# A Minibinder Against a PRC-Barrel Domain Protein

The target, a PRC-barrel domain protein from Cesiribacter andamanensis: MENQWSFLKDLKSTTIHLKDGASGGTLDDIVVDLNTGRLAFYTLKSKGFLGEGIDRAALPPNVLRSQRGDVRIMADTDRLRAAPGTADGWPQQYDSQFVDTLYRHYGYSPDHP

The starting binder, 85 residues in three helices: SDEVFEALEYLSKKFSKIVSKYSKFVASSGKSGSDSYSKLFRLLEKMYDNFIESVEKGELDDDQIFFYIEVFLDLIEKFVESISS

Predicted complex (target, then binder):
């Protein structure tokens, strides 16, 4: 296996809420960096708030919060729509530039020990 | 907070049980664990260790910790299901 990512699929569907509390969709898959064991990003299946023809987004874990099973995206919808990994999708093979661009879009640094 | 510590303790107990369940799975299968199951188990261990390290370094707030715990509990459940069938 040369890919440094693993897509952990078919997780328990978790309903997520937008920053304002409205239902935003579900988390679908977890993408894990096999070298570090860190979560690279989540995939979201949206309820149509991303615009026509766009039903998925990549989310760094840094943008998600939970209070007793209430998972919430801590970025507004304009930022989500403009993000890497929304309209353009995400790579299926390890791509550190994609991760760097995704995290920087939301104002985070990639966690590389 | 006390709620975070309780949740982390619960996760720790669940993770300890996965070691026992995986050992029984390997023994009962008549083969050593397959490369795919062994790789997934070691990945879960590495992910858990990284998560705990981040908690200890103060890199995560409480609501992030709760989110990670929910993720780990789901992953553990899926792994246990995979070795039980």
């Amino acid at each position: 296996m040369e890919n440094q990512w693993s897509f952990l699929k078919d997780l328990k569907s978790t309903t997520i809420h937008l920053k304002d509390g409205a239902s935003g969709g579900t988390l679908d898959d977890i993408v894990v960096d096999l070298n570090t064991g860190r979560l690279a990003f989540y995939t979201l299946k949206s309820k149509g708030f991303l615009g026509e023809g766009i039903d998925r987004a990549a989310l760094p874990p840094n943008v998600l919060r939970s209070q007793r099973g209430d998972v919430r995206i801590m970025a507004d919808t304009d930022r989500l729509r403009a993000a890497p990994g929304t309209a353009d999708g995400w790579p299926q093979q390890y791509d550190s530039q994609f991760v760097d661009t995704l995290y920087r879009h939301y104002g985070y640094s990639p966690d590389h020990p | 907070s006390d709620e975070v510590f309780e949740a982390l303790e619960y996760l720790s107990k669940k993770f300890s049980k996965i070691v026992s369940k995986y050992s029984k799975f390997v023994a009962s299968s008549g083969k050593s664990g397959s490369d795919s199951y062994s790789k997934l188990f070691r990945l879960l261990e590495k992910m858990y260790d990284n998560f705990i390290e981040s908690v200890e370094k103060g890199e995560l707030d409480d609501d992030q910790i709760f989110f990670y715990i929910e993720v780990f509990l789901d992953l553990i459940e899926k792994f246990v299901e995979s070795i039980s069938s």

The site combines hydrophobic residues on the target's strands, including Leu8, Ile30, Val32, Tyr42 and Leu64, with neighbouring loops. The binder covers it mainly with helices 2 and 3. All structures here are modelled, and all outcomes are predictions rather than measurements. Each variant is made from the best design so far, called the parent sequence.

## 1. K46T/M47S

Binder Lys46 hydrogen-bonds to the target's Asn35 backbone, while Met47 rests on target Val32 and Gly37. The variant is predicted to bind less tightly than the parent sequence. No reliable pose emerges, though both shorter side chains may fail to reach their partners.

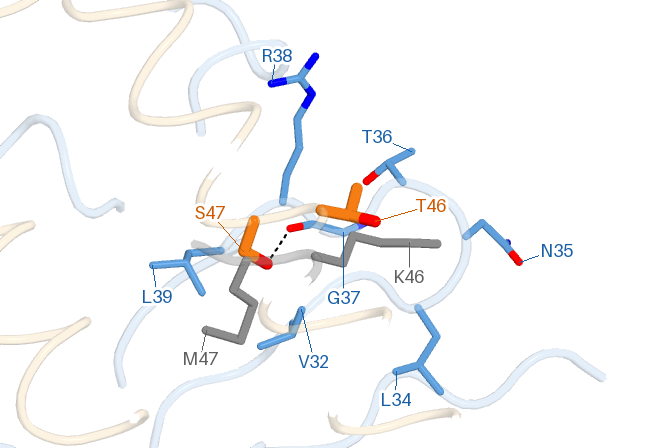
K46T/M47S near target Val32, Asn35 and Gly37, with old side chains gray, new ones orange and target residues blue. Only one of the repeated predictions is pictured each time, with dashes for its possible hydrogen bonds; the description keeps to bonds found in a majority of the models.

## 2. F67Y/D74L

Binder Phe67 sits among target Leu27, Tyr42, Leu64 and Val71; Asp74 hydrogen-bonds to the target's Lys12 backbone. Should both mutations be made, recognition is expected to deteriorate sharply. The pose is unresolved; burying a hydroxyl or losing the hydrogen bond could be responsible.

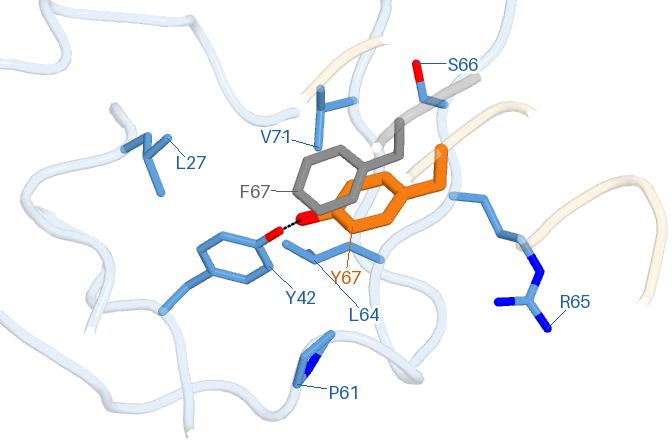
F67Y among target Leu27, Tyr42, Leu64 and Val71.

## 3. M47W/F66T

Consider changing binder Met47, on target Val32 and Gly37, together with Phe66, on target Ser66. The pair hurts predicted binding. With no dependable structure, the two effects cannot be separated.

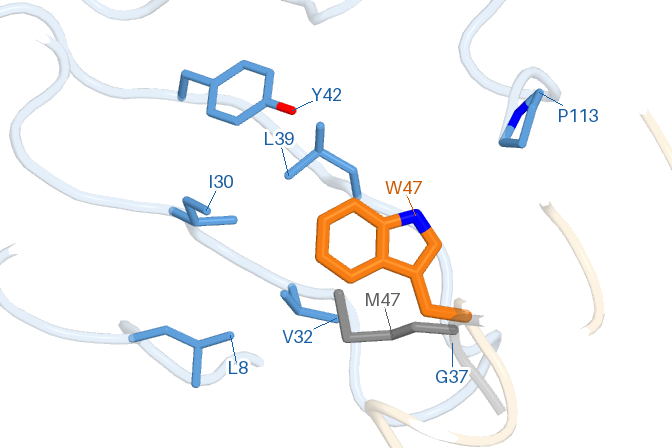
M47W near target Val32, Gly37 and Leu39.

## 4. L43K/L75A

Binder Leu43 touches target Val32 and Leu34, and Leu75 touches target Leu8, Leu11 and Ile30. In the model, the variant greatly underperforms the parent sequence. Its placement is uncertain, but adding charge and removing bulk plausibly weaken both hydrophobic patches.

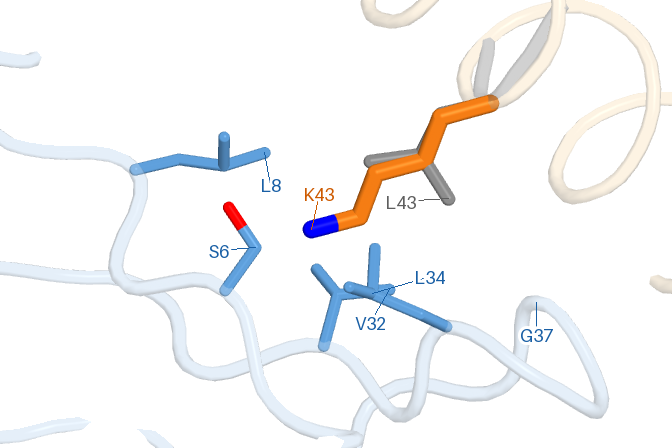
L43K, overlaid on the parent pose, near target Val32 and Leu34.

## 5. M47K/D74N

Binder Met47 meets target Val32, and Asp74 engages the target's Lys12 backbone. According to the model, these mutations greatly decrease binding. No clear pose results; charge in a nonpolar spot and a weaker hydrogen-bond acceptor are both possible causes.

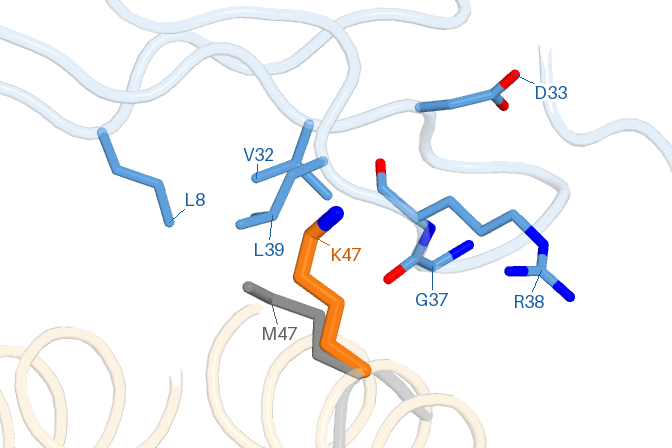
M47K, overlaid on the parent pose, near target Leu8 and Val32.

## 6. D63R

Binder Asp63 lies against target Arg65 and Gln67 and shares a backbone hydrogen bond with target Ser66. The computed interface with arginine is worse. That bond survives, but binder Asp74 loses its hold on target Leu11 and the Lys12 backbone. Repulsion from Arg65 may shift helix 3.

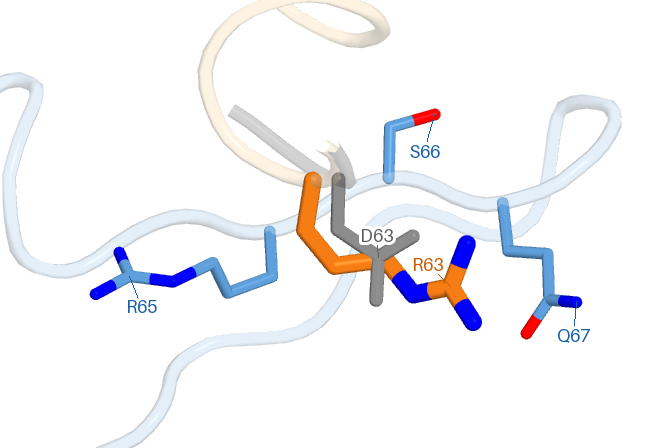
D63R beside target Arg65, Ser66 and Gln67.

## 7. M47W

Binder Met47, against target Val32 and Gly37, now changes alone. The complex is predicted to be less tight. Although no trustworthy pose is available, the rigid indole probably fits poorly where a slender, flexible methionine lies.

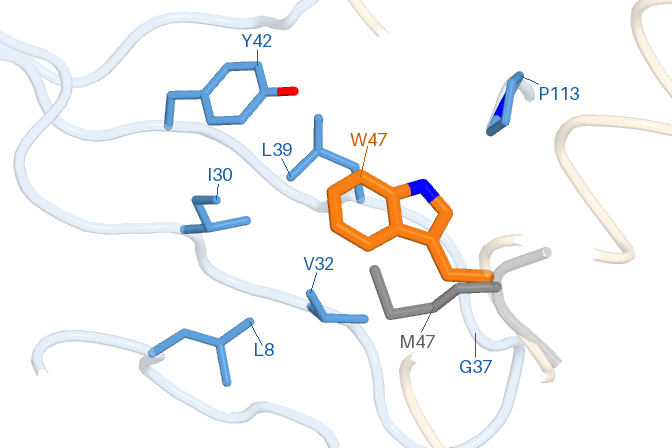
M47W near target Leu8, Val32 and Gly37.

## 8. L75H

Binder Leu75 nestles against target Leu8, Leu11 and Ile30. With histidine here, recognition is expected to deteriorate. The new contacts are uncertain, but a polar ring seems ill suited to this aliphatic patch.

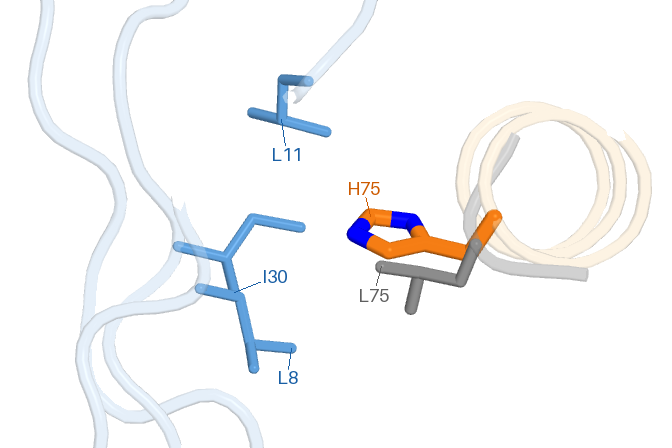
L75H facing target Leu8, Leu11 and Ile30.

## 9. Y68R/E70M

Take binder Tyr68, which touches target Leu39, and Glu70, which hydrogen-bonds to target Ser66 and the Gly69 backbone. Replacing both helps predicted binding, and the variant becomes the parent sequence.

Arg68 keeps Leu39 and reaches the target's last residue, Pro113, while Met70 grazes target Thr14 and Val71. Binder Lys46 switches its hydrogen bond to the target's Leu34 backbone. Arginine may suit the negatively charged chain end, though neither mutation is tested alone.

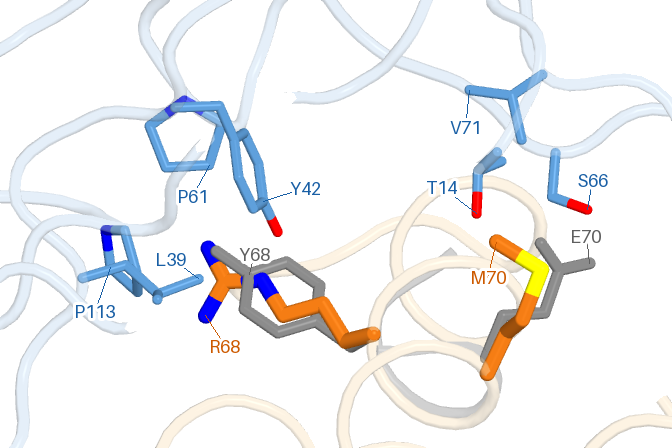
Y68R/E70M near target Thr14, Leu39, Val71 and Pro113.

## 10. N50Y

Binder Asn50 now lies against target Gly37 and Arg38. The tyrosine variant outperforms the parent sequence in the model and is carried forward. Tyr50 keeps both contacts and adds target Thr36 and Pro113. Binder Ser54 also meets that proline, and Arg68 hydrogen-bonds to its backbone. The larger ring appears to bridge the target's loop and tail.

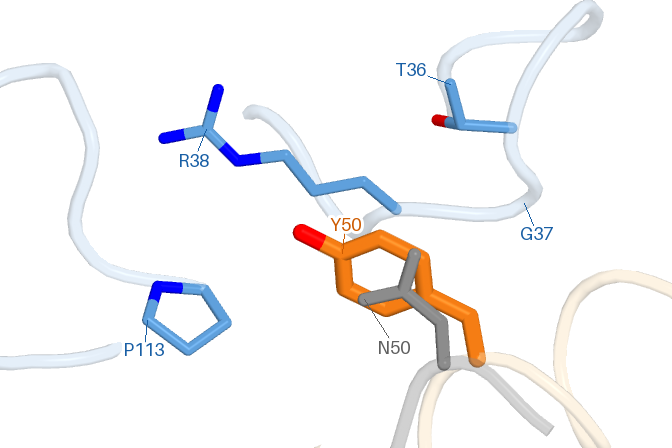
N50Y near target Thr36, Gly37, Arg38 and Pro113.

## 11. Y50I/F67Y/R68A

Binder Tyr50 and Arg68 both engage target Pro113, while Phe67 touches target Tyr42, Leu64 and Val71. Modelled binding decreases greatly, with no settled pose. Lost tail contacts may contribute, as may the hydroxyl at position 67, shared with variant 2.

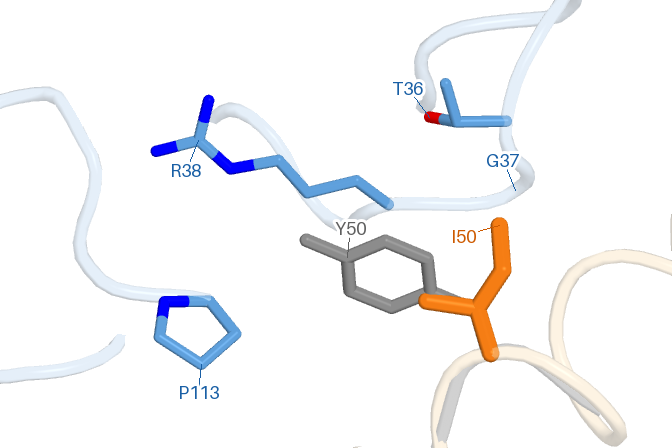
Y50I, overlaid on the parent pose, near target Arg38 and Pro113.

## 12. E59Q/L60P/D63P

Binder loop residues Glu59 and Leu60 lie by target Pro113, and Asp63 pairs with the target's Ser66 backbone. The predicted interface is far worse, and its geometry unclear. Prolines restrict the backbone and lack an amide hydrogen, so they may distort the entry to helix 3.

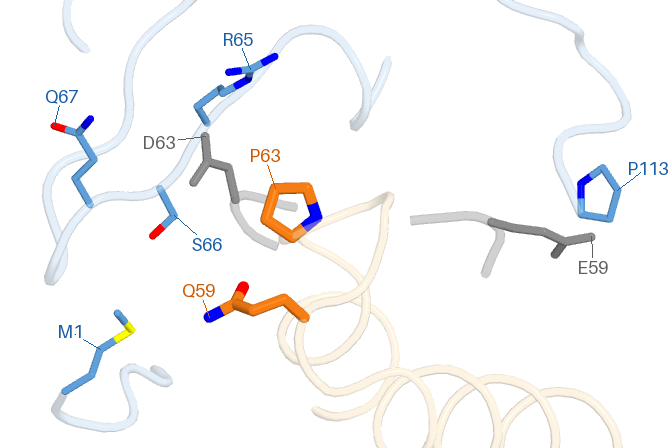
E59Q and D63P near target Arg65, Ser66 and Pro113.

## 13. L75I

Binder Leu75 contacts target Leu8 and Leu11. The variant is predicted to bind about as tightly as the parent sequence, which is retained. Ile75 touches only Leu11, suggesting that a similarly sized aliphatic group suffices.

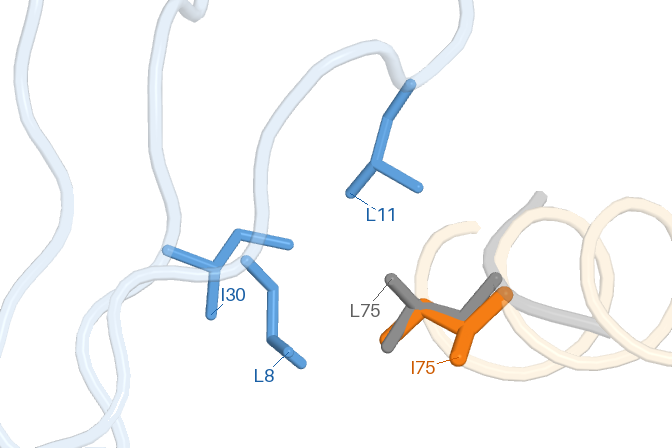
L75I near target Leu8, Leu11 and Ile30.

## 14. D61N/D63S/L75W

Binder Asp61 forms a salt bridge with target Arg65, which Asp63 also touches; Leu75 meets target Leu8 and Leu11. Should all three change, predicted recognition deteriorates sharply. Asn61 only brushes Arg65, Ser63 keeps the backbone bond to target Ser66, and Trp75 contacts just Leu8. The lost salt bridge or the bulky ring could account for this.

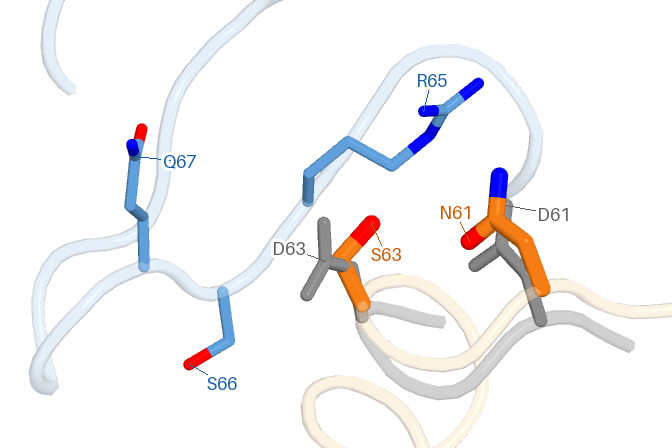
D61N and D63S beside target Arg65, Ser66 and Gln67.

## 15. Y37K/D63G/F66M

Here binder Tyr37 has no lasting target contact, Asp63 lies against target Arg65 and Ser66, and Phe66 skims that serine. Together the mutations help predicted binding, and all are carried forward.

Lys37 stays uninvolved, Gly63 keeps the backbone bond, and Met66 remains marginal. Binder Phe67 gains target Ser66, and Met70 settles onto target Val71. Trimming side chains may let helix 3 sit closer, but no single mutation can be credited.

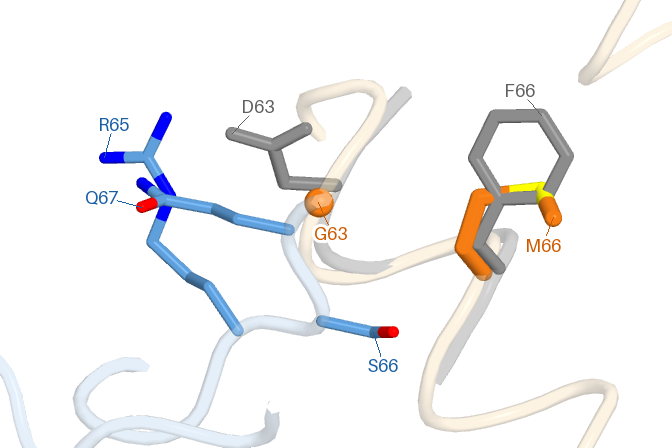
D63G and F66M beside target Arg65, Ser66 and Gln67.

## 16. Y10E/E53N/I76F

Binder Tyr10, Glu53 and Ile76 make no persistent contact with the target. In the model, the variant performs much like the parent sequence, which stays. The replacements also remain off the interface, probably explaining the indifference.

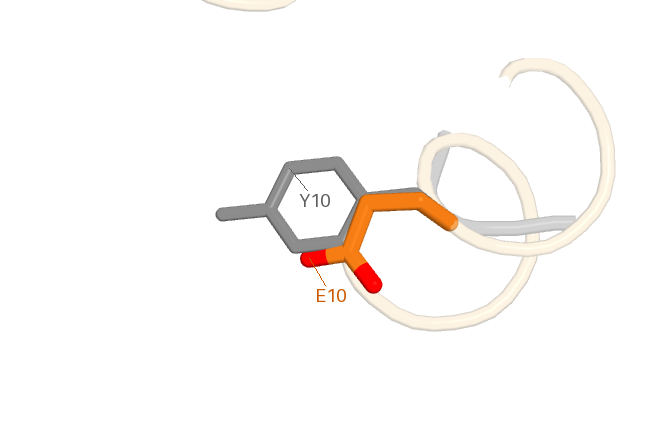
Y10E, with no target residue close enough to draw.

## 17. Y10E/Q64M

Binder Tyr10 is off the interface, while Gln64 lightly touches target Pro61, Asn62, Leu64, Arg65 and His112. According to the model, binding decreases. Met64 presses against target Leu64, Arg65, Ser66 and Val71, but binder Tyr50, Ser54 and Glu59 all lose target Pro113. The local gain may pull the binder out of position.

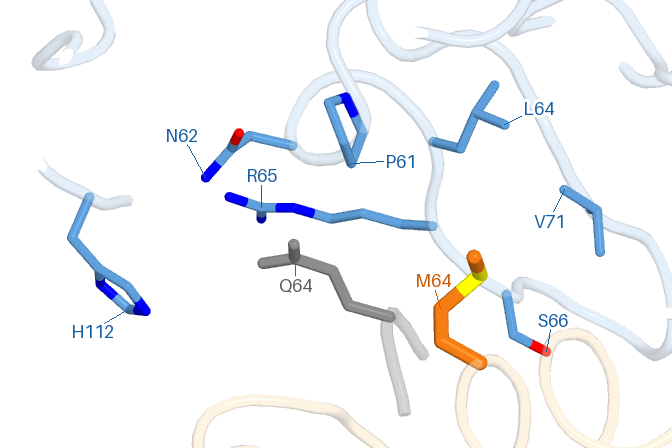
Q64M near target Leu64, Arg65, Ser66 and Val71.

## 18. L43A

Binder Leu43 leans on target Leu34. The computed interface with alanine is worse. Ala43 scarcely reaches Leu34, suggesting that this hydrophobic contact needs a longer side chain.

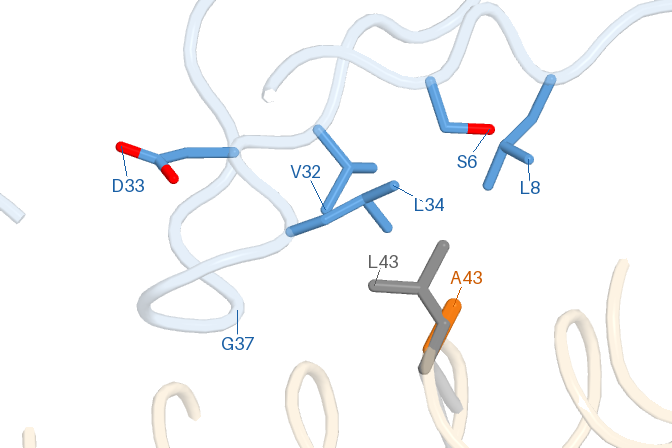
L43A near target Val32 and Leu34.

## 19. S36E/Q64M/L73E

Binder Ser36 and Leu73 lack steady target contacts, and Gln64 grazes the region around target Leu64. The variant is predicted to bind less tightly. Met64 packs as in variant 17, while binder Ser54 loses target Pro113, Phe67 loses target Leu64, and Gly63 loses its backbone bond. Q64M is the common suspect, though never tested alone.

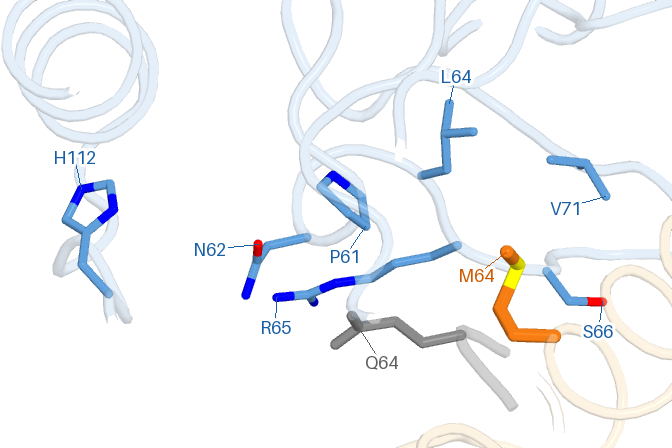
Q64M near target Pro61, Leu64 and Ser66.

## What the target wants

The best design is variant 15, carrying Y37K/N50Y/D63G/F66M/Y68R/E70M. It is predicted to bind far better than the start, with a confidently modelled interface.

Its sequence: SDEVFEALEYLSKKFSKIVSKYSKFVASSGKSGSDSKSKLFRLLEKMYDYFIESVEKGELDDGQIMFRIMVFLDLIEKFVESISS

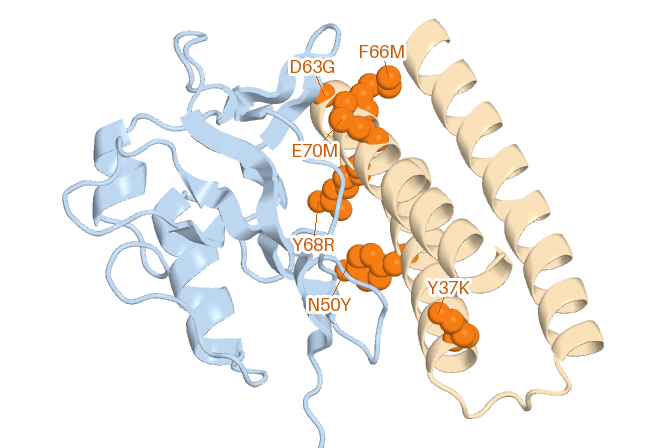
The final complex, with target pale blue, binder pale orange and mutated side chains as orange spheres.

The predictions favor a hydrophobic face with well-matched side chains: binder Leu43 on target Leu34, flexible Met47 on target Leu8 and Val32, Phe67 beside target Tyr42 and Leu64, and leucine or isoleucine at 75 against target Leu11. They also favor reaching the target's terminal Pro113. Tyrosine at 50 does so and is the only gain isolated by a single mutation. Arg68, Met70 and Gly63 are supported only in combinations.

Polar contacts border this face: binder Asp61 and Glu77 form salt bridges with target Arg65 and Lys12, respectively, while binder Lys46, Gly63, Arg68, Asp74 and Lys78 hydrogen-bond to the target's backbone.

The predictions disfavor alanine at binder position 43, tryptophan at 47, arginine at 63 and histidine at 75. Combined mutations also caution against charge in the hydrophobic face, tyrosine at 67, replacing Asp61 or Asp74, prolines at 60 and 63, and methionine at 64, where extra local packing accompanies losses elsewhere.